# Reading an antibody's interface with a DUF4240 domain-containing protein

Target, a DUF4240 domain-containing protein: MGTKNNNRLFYTCSLIEYIGRQQKRSRKEVTDFLGKERIARIYEYADVFHCEPIEKVAYEFSEECKIEEGNFDNVSECHYKIPDYWDIGEVYERLIEDSYSDDEILEGLWEVYHSWIDQCISNFNTDFYYQPRDYIAVCYKKGEVL

Starting binder, an antibody Fv with a heavy chain (HC) and a light chain (LC): VH: QVQLQQSDAELVKPGASVKISCKASGYDITLFNMHWAKQKPEQGLEWIGYIFPGSGNTKYNEKFKGKATLTADKSSSTAYMQLNSLTSEDSAVYFCKRRPSAHWGQGTTLTVSS VL: DIQMTQSPASLSVSVGETVTITCRASENIKNDLAWYQQKQGKSPQLLVYAATNLEDGVPSRFSGSGSGTQYSLKINSLQSEDFGSYYCQHDMPTRWTFGGGTRLEIK

Co-folded model of the target and the binder:
Amino acid sequence: MGTKNNNRLFYTCSLIEYIGRQQKRSRKEVTDFLGKERIARIYEYADVFHCEPIEKVAYEFSEECKIEEGNFDNVSECHYKIPDYWDIGEVYERLIEDSYSDDEILEGLWEVYHSWIDQCISNFNTDFYYQPRDYIAVCYKKGEVL
Amino acid sequence: QVQLQQSDAELVKPGASVKISCKASGYDITLFNMHWAKQKPEQGLEWIGYIFPGSGNTKYNEKFKGKATLTADKSSSTAYMQLNSLTSEDSAVYFCKRRPSAHWGQGTTLTVSS
Amino acid sequence: DIQMTQSPASLSVSVGETVTITCRASENIKNDLAWYQQKQGKSPQLLVYAATNLEDGVPSRFSGSGSGTQYSLKINSLQSEDFGSYYCQHDMPTRWTFGGGTRLEIK
Repeated sequence: MGTKNNNRLFYTCSLIEYIGRQQKRSRKEVTDFLGKERIARIYEYADVFHCEPIEKVAYEFSEECKIEEGNFDNVSECHYKIPDYWDIGEVYERLIEDSYSDDEILEGLWEVYHSWIDQCISNFNTDFYYQPRDYIAVCYKKGEVL
Repeated sequence: QVQLQQSDAELVKPGASVKISCKASGYDITLFNMHWAKQKPEQGLEWIGYIFPGSGNTKYNEKFKGKATLTADKSSSTAYMQLNSLTSEDSAVYFCKRRPSAHWGQGTTLTVSS
Repeated sequence: DIQMTQSPASLSVSVGETVTITCRASENIKNDLAWYQQKQGKSPQLLVYAATNLEDGVPSRFSGSGSGTQYSLKINSLQSEDFGSYYCQHDMPTRWTFGGGTRLEIK
């Protein structure tokens, strides 16, 4: 499996992570608040959004989508180095790229964030999200941690 | 409550091999690296390596390549460390430890005597 | 590979005194540093994680500080139960490096 480089997907997943950390929402919940159509727009126009500070973009989407503060705070519950939001965005990006074809990327994004694996990647007190991309993709395909 | 229970102390002869176990309870071992460390009497801690039981992936401190072999059995929630070609320099207390967190095994004392 | 230089190697101090133990890393370790206490014959016990965060149940007289390559553990108003050995550790998911340790003895 070769390395893929989908910068639009990377940005989209990183923005979802940033919003989730700011609003204390699971990343599944963030995708629910944004909705499929808005996620598709973020993906399509990622290069434009990337020109703005991510703090501004995240704030504007949180206000527009009424993403109020929740109670999922995996950052404050982490007893180790907190991974940067783009490091986590890359984990989701790679999983989607490794599990879905190029014309299925947006469907794959939705399915990954709504799967059991979202909670595993978001638990920063485990070593799961540090694992090689091939291993994470195999777990997702099988439907369980090996 | 996470617990790591290591196997009993071992007294072995030079040249033998030993397999030390670390049985985990209170959590899913497939999600956490299991690290091993060596401590000789009145000395500091030395990192041996880790295994991620979910994948079987390992990494070793260069000093312990060929000396230590790390394995895990997911069905019994147990990690293992095998030490080969034992010498008196291998006499030490060996700890397993889950990363991340504060959870150490109680230690296994290995004595290699002629 | 990262090296951790811990000092002093030993200290002889009295109850009530304040103690500072230091660790120097060979490169910036971005606060990926833990402190442990070890009593003779026992496993190490976590005191501080991520350089500055006190583990639950650890007395407030312990504190961690530092950044970059220089880190310290401070024990205010030393108690009799604080004697033992102390270790710093660079704590990465895929690699660990321990400091050489500090033996803290009653004067």

Q: Where does the antibody sit, and how should the trials be read?

A: The modelled site combines target loops, around H79 to K81, N125 to T126, Q131 to P132 and V145 to L146, with helix residues D127, F128, Y130 and Y135. It mixes aromatic rings with two charges that matter here, the negative D127 and the positive K81. In the starting model, HC R99 forms a salt bridge with target D127, and LC D32 forms one with target K81. HC F52 lies against target D127, Q131 and Y135.

All structures and binding effects here are computed, not measured, and may be mistaken. Residues are numbered straight along each chain, not by an antibody scheme. Each trial is compared with the parent sequence, meaning the best design so far, and a swap is carried forward only when its trial ranks better.

## 1. HC L31→P

Q: HC L31, in CDR-H1, packs against target T126, F128 and V145, and its backbone H-bonds with the backbone of target D127. What happens when proline replaces this larger greasy side chain?

A: The swap ranks better, so P31 joins the parent sequence. The backbone H-bond to target D127 stays, while the leucine's packing goes. Nearby, HC T30 now packs on target V145, HC N33 adds an H-bond to target D127, and LC M92 packs on target K81. These new contacts probably make up for the lost leucine packing.

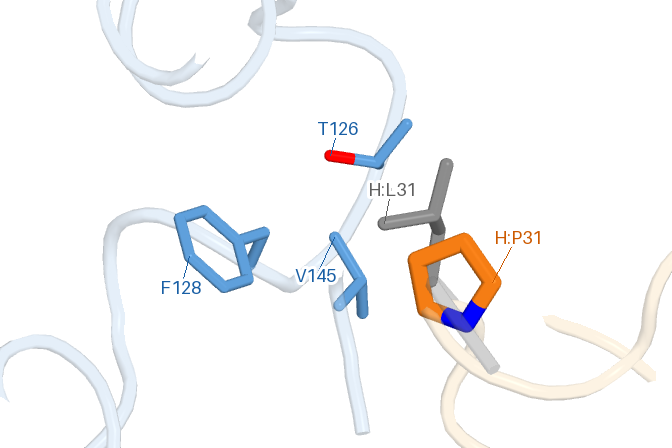
Close-up of HC L31→P, with the old side chain gray, the new one orange, and target residues T126, F128 and V145 blue. Only one of the repeated predictions is pictured each time, with dashes for its possible hydrogen bonds; the discussion ignores those that don't recur across predictions.

## 2. HC G54→S / P100→N

Q: HC G54, in CDR-H2, lies just within reach of target Y135 and L146. HC P100, in CDR-H3, packs on target Y80 and N125. How does the pair of swaps to small polar residues, serine and asparagine, compare with the parent sequence?

A: Predicted binding is reduced, and the parent sequence stands. The model places neither new side chain reliably, so it offers no contacts to explain the drop. Because the swaps come together, this trial can't say which one is responsible.

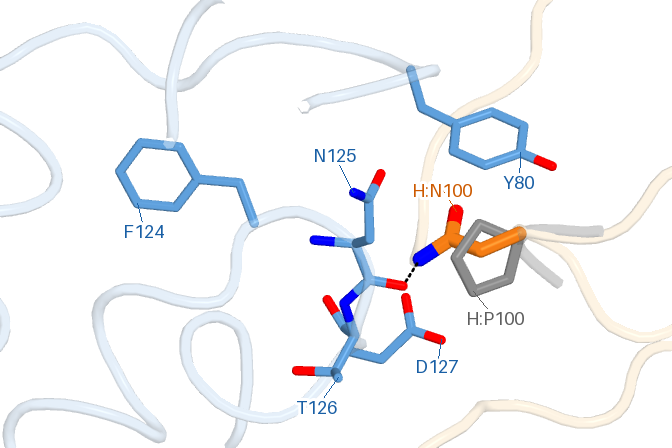
Close-up of HC P100→N, with target residues Y80, F124, N125, T126 and D127.

## 3. HC R99→Y

Q: HC R99, in CDR-H3, packs on target Y80 and holds a salt bridge with target D127. Can tyrosine, aromatic but uncharged, take its place?

A: In this parent sequence, the calculation strongly disfavors it, and R99 is kept. Y99 has no dependable modelled position. A likely cost is the charge pairing with target D127, which neutral tyrosine can't supply.

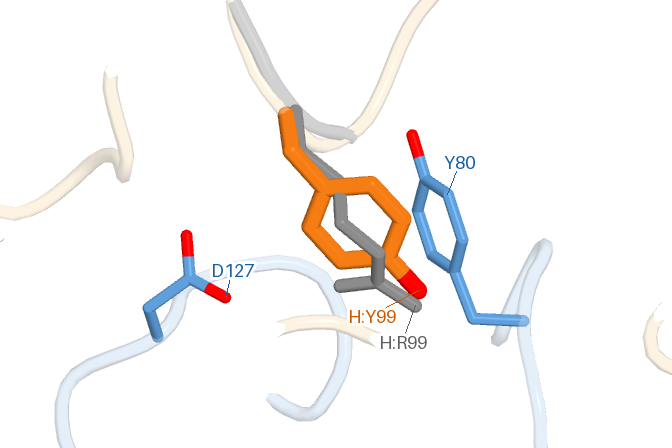
Close-up of HC R99→Y, with the variant laid onto the earlier design's pose and target residues Y80 and D127 drawn.

## 4. HC G54→S

Q: Here the serine swap at HC G54 is made alone. The glycine only grazes target Y135 and L146. What does one small hydroxyl-bearing side chain do at this spot?

A: It is predicted to impair binding badly, so G54 remains. The serine's placement is uncertain, and no contact accounts for the result directly. Glycine has no side chain, so perhaps there is little room here for even a small one. The result also means that G54→S could explain the drop in trial 2 without any fault in P100→N.

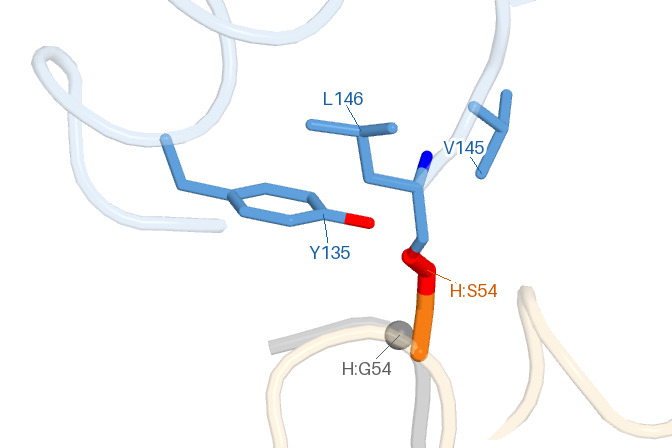
Close-up of HC G54→S, with target residues Y135, V145 and L146.

## 5. HC P31→I / G54→S

Q: HC P31 keeps its backbone H-bond with the backbone of target D127, and HC G54 touches target Y135 and L146 only lightly. What if position 31 becomes greasy and branched while position 54 becomes serine?

A: The pair ranks far worse, and neither swap is kept. Neither new residue settles into a trustworthy position. G54→S alone already gives a large predicted loss, so this trial says little about isoleucine at position 31.

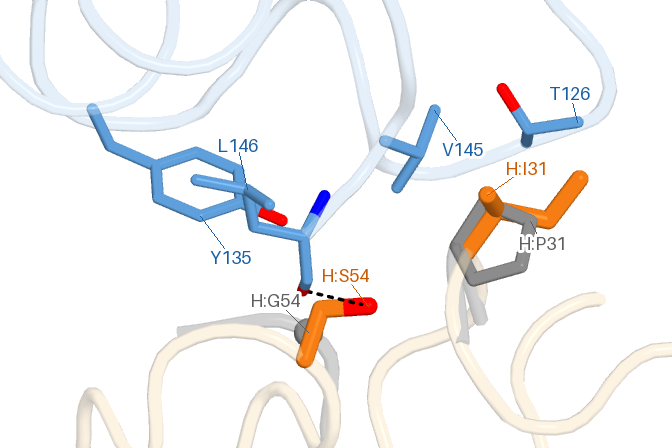
Close-up of HC P31→I / G54→S, with target residues T126, Y135, V145 and L146.

## 6. HC S55→N

Q: HC S55, next door in CDR-H2, packs on target Y135. Asparagine is somewhat larger and still polar. Does the exchange matter?

A: Predicted binding is essentially unchanged, and the parent sequence keeps S55. N55 still packs on target Y135 and gains an H-bond to target Q131. The contacts don't show why this extra bond brings no predicted benefit.

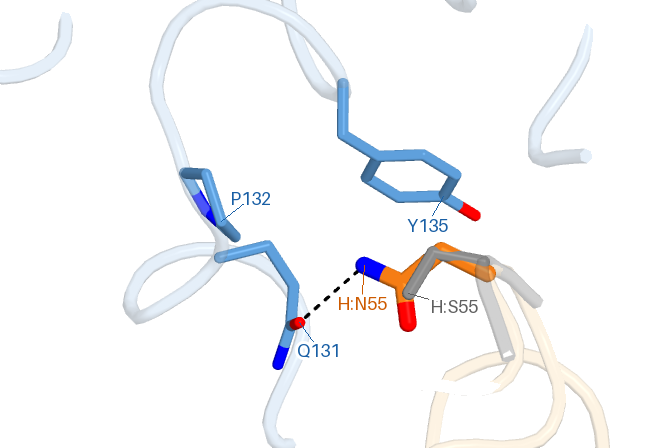
Close-up of HC S55→N, with target residues Q131, P132 and Y135.

## 7. HC G54→D

Q: HC G54 makes only slight contact with target Y135 and L146. How does a negatively charged aspartate fare in its place?

A: The calculation disfavors it strongly, and glycine stays. The model gives no reliable placement for D54. Uncharged serine also does badly here, so the simplest inference is that position 54 resists a side chain, whatever its charge.

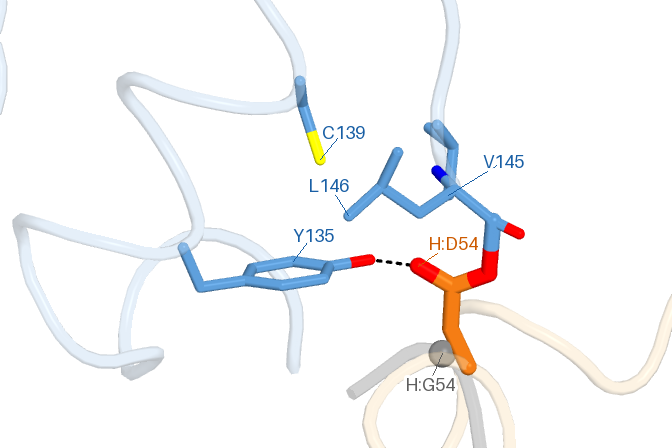
Close-up of HC G54→D, with target residues Y135, C139, V145 and L146.

## 8. HC R99→K / LC Y49→A

Q: HC R99 packs on target Y80 and pairs its charge with target D127. LC Y49, a framework residue, packs its ring on target H79. What follows when lysine keeps the positive charge at 99 and alanine removes the ring at 49?

A: This pair ranks worse, and both original residues are retained. Neither replacement has a well-defined modelled contact. Lysine could still attract target D127, so loss of charge is not an obvious cause. Alanine does give up the aromatic surface facing target H79, but the trial doesn't separate the two effects.

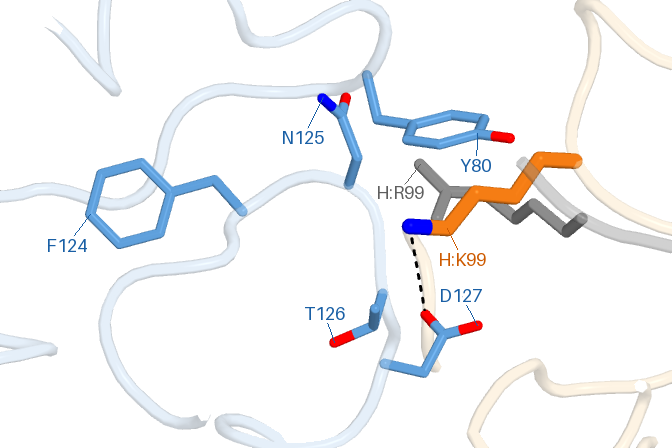
Close-up of HC R99→K, with target residues Y80, F124, N125, T126 and D127.

## 9. HC N33→F / LC K30→R

Q: HC N33, in CDR-H1, packs on target D127 and H-bonds to it through both backbone and side chain. LC K30, in CDR-L1, comes just near target K81. What do phenylalanine at 33 and arginine at 30 do together?

A: They are predicted to impair binding severely, so the parent sequence is unchanged. Neither new side chain is placed with confidence. Phenylalanine can't make asparagine's side-chain H-bond, which may contribute. Arginine keeps the positive charge near target K81, but its own effect isn't isolated.

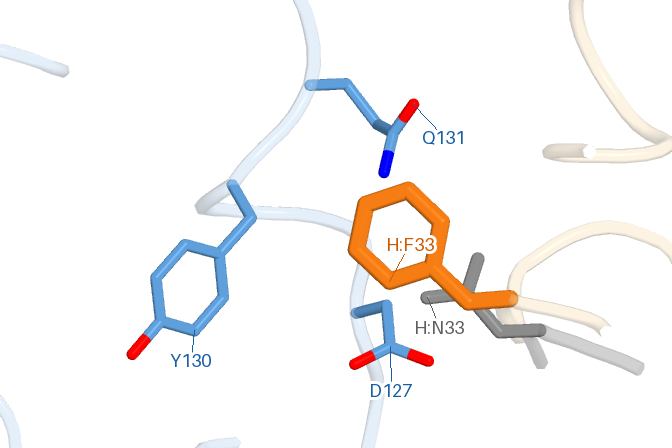
Close-up of HC N33→F, with target residues D127, Y130 and Q131.

## 10. HC S55→F

Q: HC S55 packs on target Y135. Would a large aromatic ring do the same job?

A: Predicted binding is sharply reduced, and S55 stays. The ring finds no dependable position in the model. Asparagine is tolerated here, so phenylalanine's greater bulk, its lack of polarity, or both may be the problem.

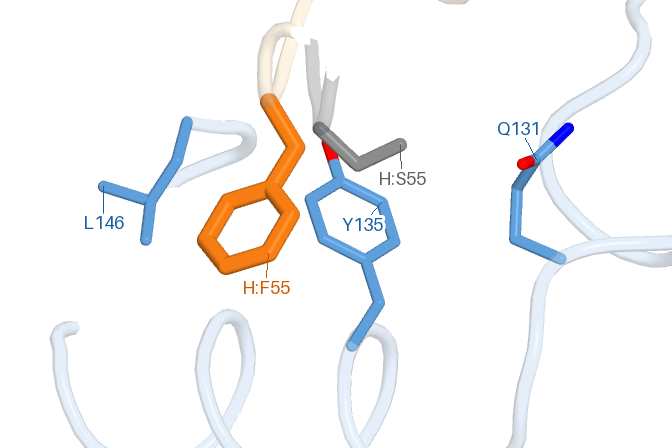
Close-up of HC S55→F, with target residues Q131, Y135 and L146.

## 11. HC G54→L / LC Y49→H

Q: HC G54 skims target Y135 and L146, while LC Y49 packs on target H79. What if the glycine becomes a greasy leucine and the tyrosine a smaller histidine?

A: The two swaps together rank far worse, and neither is adopted. The model can't fix either side chain in place. Leucine's result fits the losses seen with serine and aspartate at position 54, though histidine at LC 49 may share the blame.

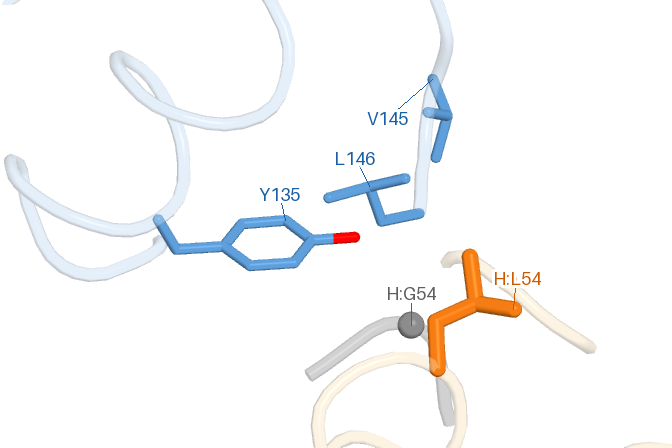
Close-up of HC G54→L, with target residues Y135, V145 and L146.

## 12. HC P31→N / F52→I

Q: HC P31 holds its backbone H-bond with target D127. HC F52, in CDR-H2, spreads over target D127, F128, Q131 and Y135. How do asparagine at 31 and isoleucine at 52 perform?

A: The calculation strongly disfavors the pair, leaving P31 and F52 in the parent sequence. Neither replacement has a reliable pose. Isoleucine lacks the flat aromatic ring that covers several target residues, a plausible cost, but asparagine's share is unknown.

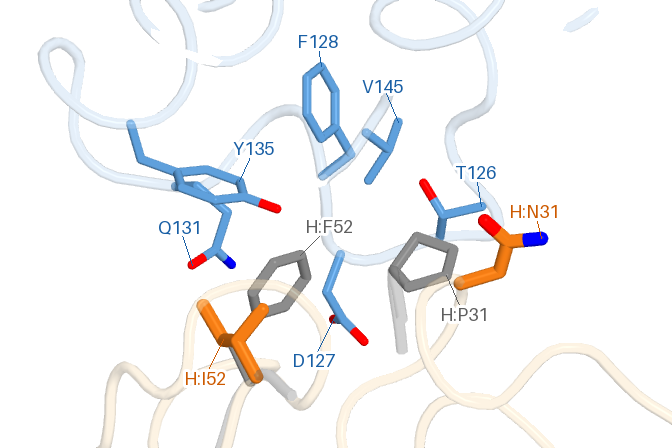
Close-up of HC P31→N / F52→I, with the variant laid onto the earlier design's pose and target residues T126, D127, F128, Q131, Y135 and V145 drawn.

## 13. HC P100→N / LC M92→A

Q: HC P100 packs on target Y80 and N125. LC M92, in CDR-L3, packs on target K81. What happens when asparagine returns at HC 100, this time alongside a shorter alanine at LC 92?

A: Predicted binding is improved, and both swaps enter the parent sequence. N100 packs on target Y80 and N125, its backbone H-bonds to target Y80, and its side chain H-bonds to the backbone of target N125. A92 makes no lasting contact. Asparagine's polar side chain offers H-bonding that proline's can't, a likely advantage, but the separate effect of alanine is untested.

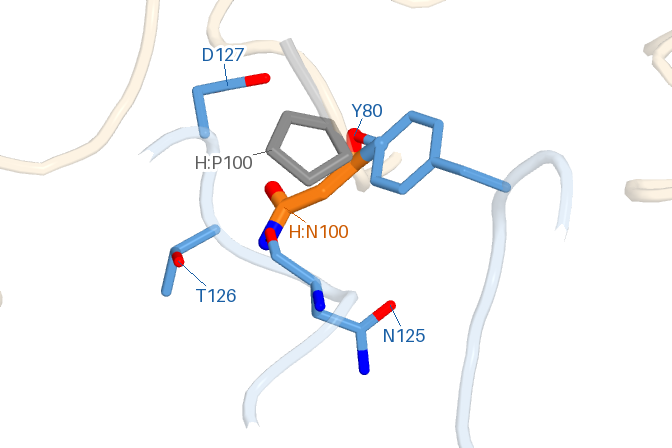
Close-up of HC P100→N, with target residues Y80, N125, T126 and D127.

## 14. HC R99→Y / S101→G

Q: In the current parent sequence, HC R99 packs on target Y80 and D127, keeps its salt bridge with D127, and H-bonds to target Y130. HC S101 makes a backbone H-bond to target Y80. Tyrosine is tried again at 99, now with glycine at 101. How does this pair compare?

A: It ranks far better, and both swaps are carried forward. Y99 packs on target K81 and Y130 and H-bonds to K81, while G101 only brushes target Y80. HC N100 now H-bonds to target D127 instead of the N125 backbone, HC N33 H-bonds to target Q131, and LC Y49 packs on target Y80. HC T30 loses its packing on target V145, and LC K30 no longer crowds the like charge of target K81. The new contacts probably outweigh the lost salt bridge. Tyrosine did badly in trial 3 without G101, N100 or LC A92, so its value seems to depend on its surroundings.

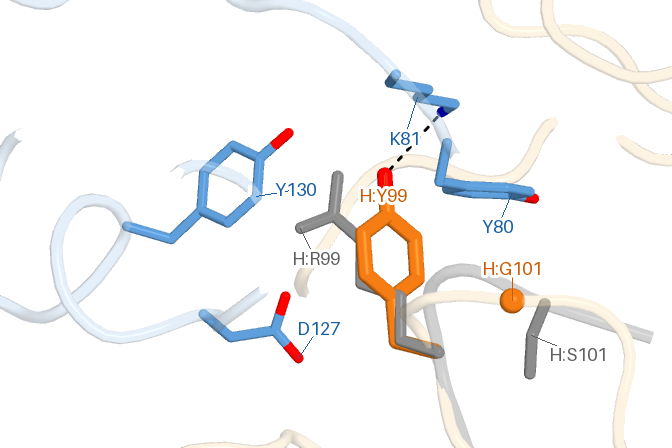
Close-up of HC R99→Y / S101→G, with the old binder laid onto the new pose and target residues Y80, K81, D127 and Y130 drawn.

## The resulting design

Q: Which sequence ranks best overall?

A: The last parent sequence does, and it ranks far better than the start. It carries HC L31→P, R99→Y, P100→N and S101→G, with LC M92→A.

Best-ranked binder: VH: QVQLQQSDAELVKPGASVKISCKASGYDITPFNMHWAKQKPEQGLEWIGYIFPGSGNTKYNEKFKGKATLTADKSSSTAYMQLNSLTSEDSAVYFCKRYNGAHWGQGTTLTVSS VL: DIQMTQSPASLSVSVGETVTITCRASENIKNDLAWYQQKQGKSPQLLVYAATNLEDGVPSRFSGSGSGTQYSLKINSLQSEDFGSYYCQHDAPTRWTFGGGTRLEIK

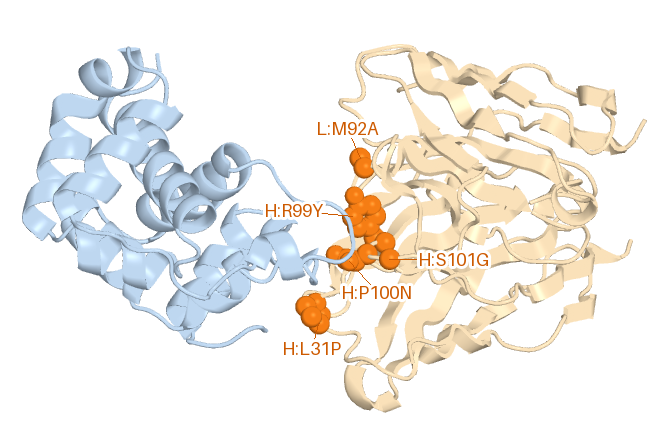
The whole final complex, with the target pale blue, the binder pale orange, and the side chains that differ from the start shown as orange spheres.

## What this target wants

Q: Which binder positions carry the interface, and what do they need?

A: Around target D127, the predictions favor H-bonding groups: the HC 31 backbone, asparagine at HC 33 and asparagine at HC 100. Proline at HC 31 beats leucine, while isoleucine and asparagine there were tried only beside other swaps. Around target K81, the final model uses negative charge from LC D32 and D91, plus tyrosine at HC 99. That tyrosine is favored only in the later setting, with glycine at HC 101, so these positions are best considered together.

Aromatic surface appears useful at HC 52, against target Q131 and Y135, and at LC 49, against target Y80, although swaps at both were tested only in pairs.

Q: What is best avoided?

A: The predictions favor leaving HC 54 as glycine: serine and aspartate each do badly alone, and leucine does badly in a pair. At HC 55, a small polar residue is preferred, since serine and asparagine rank alike and phenylalanine ranks far worse. Replacing HC N33 with a greasy ring also looks unwise, though that result is shared with a light-chain swap.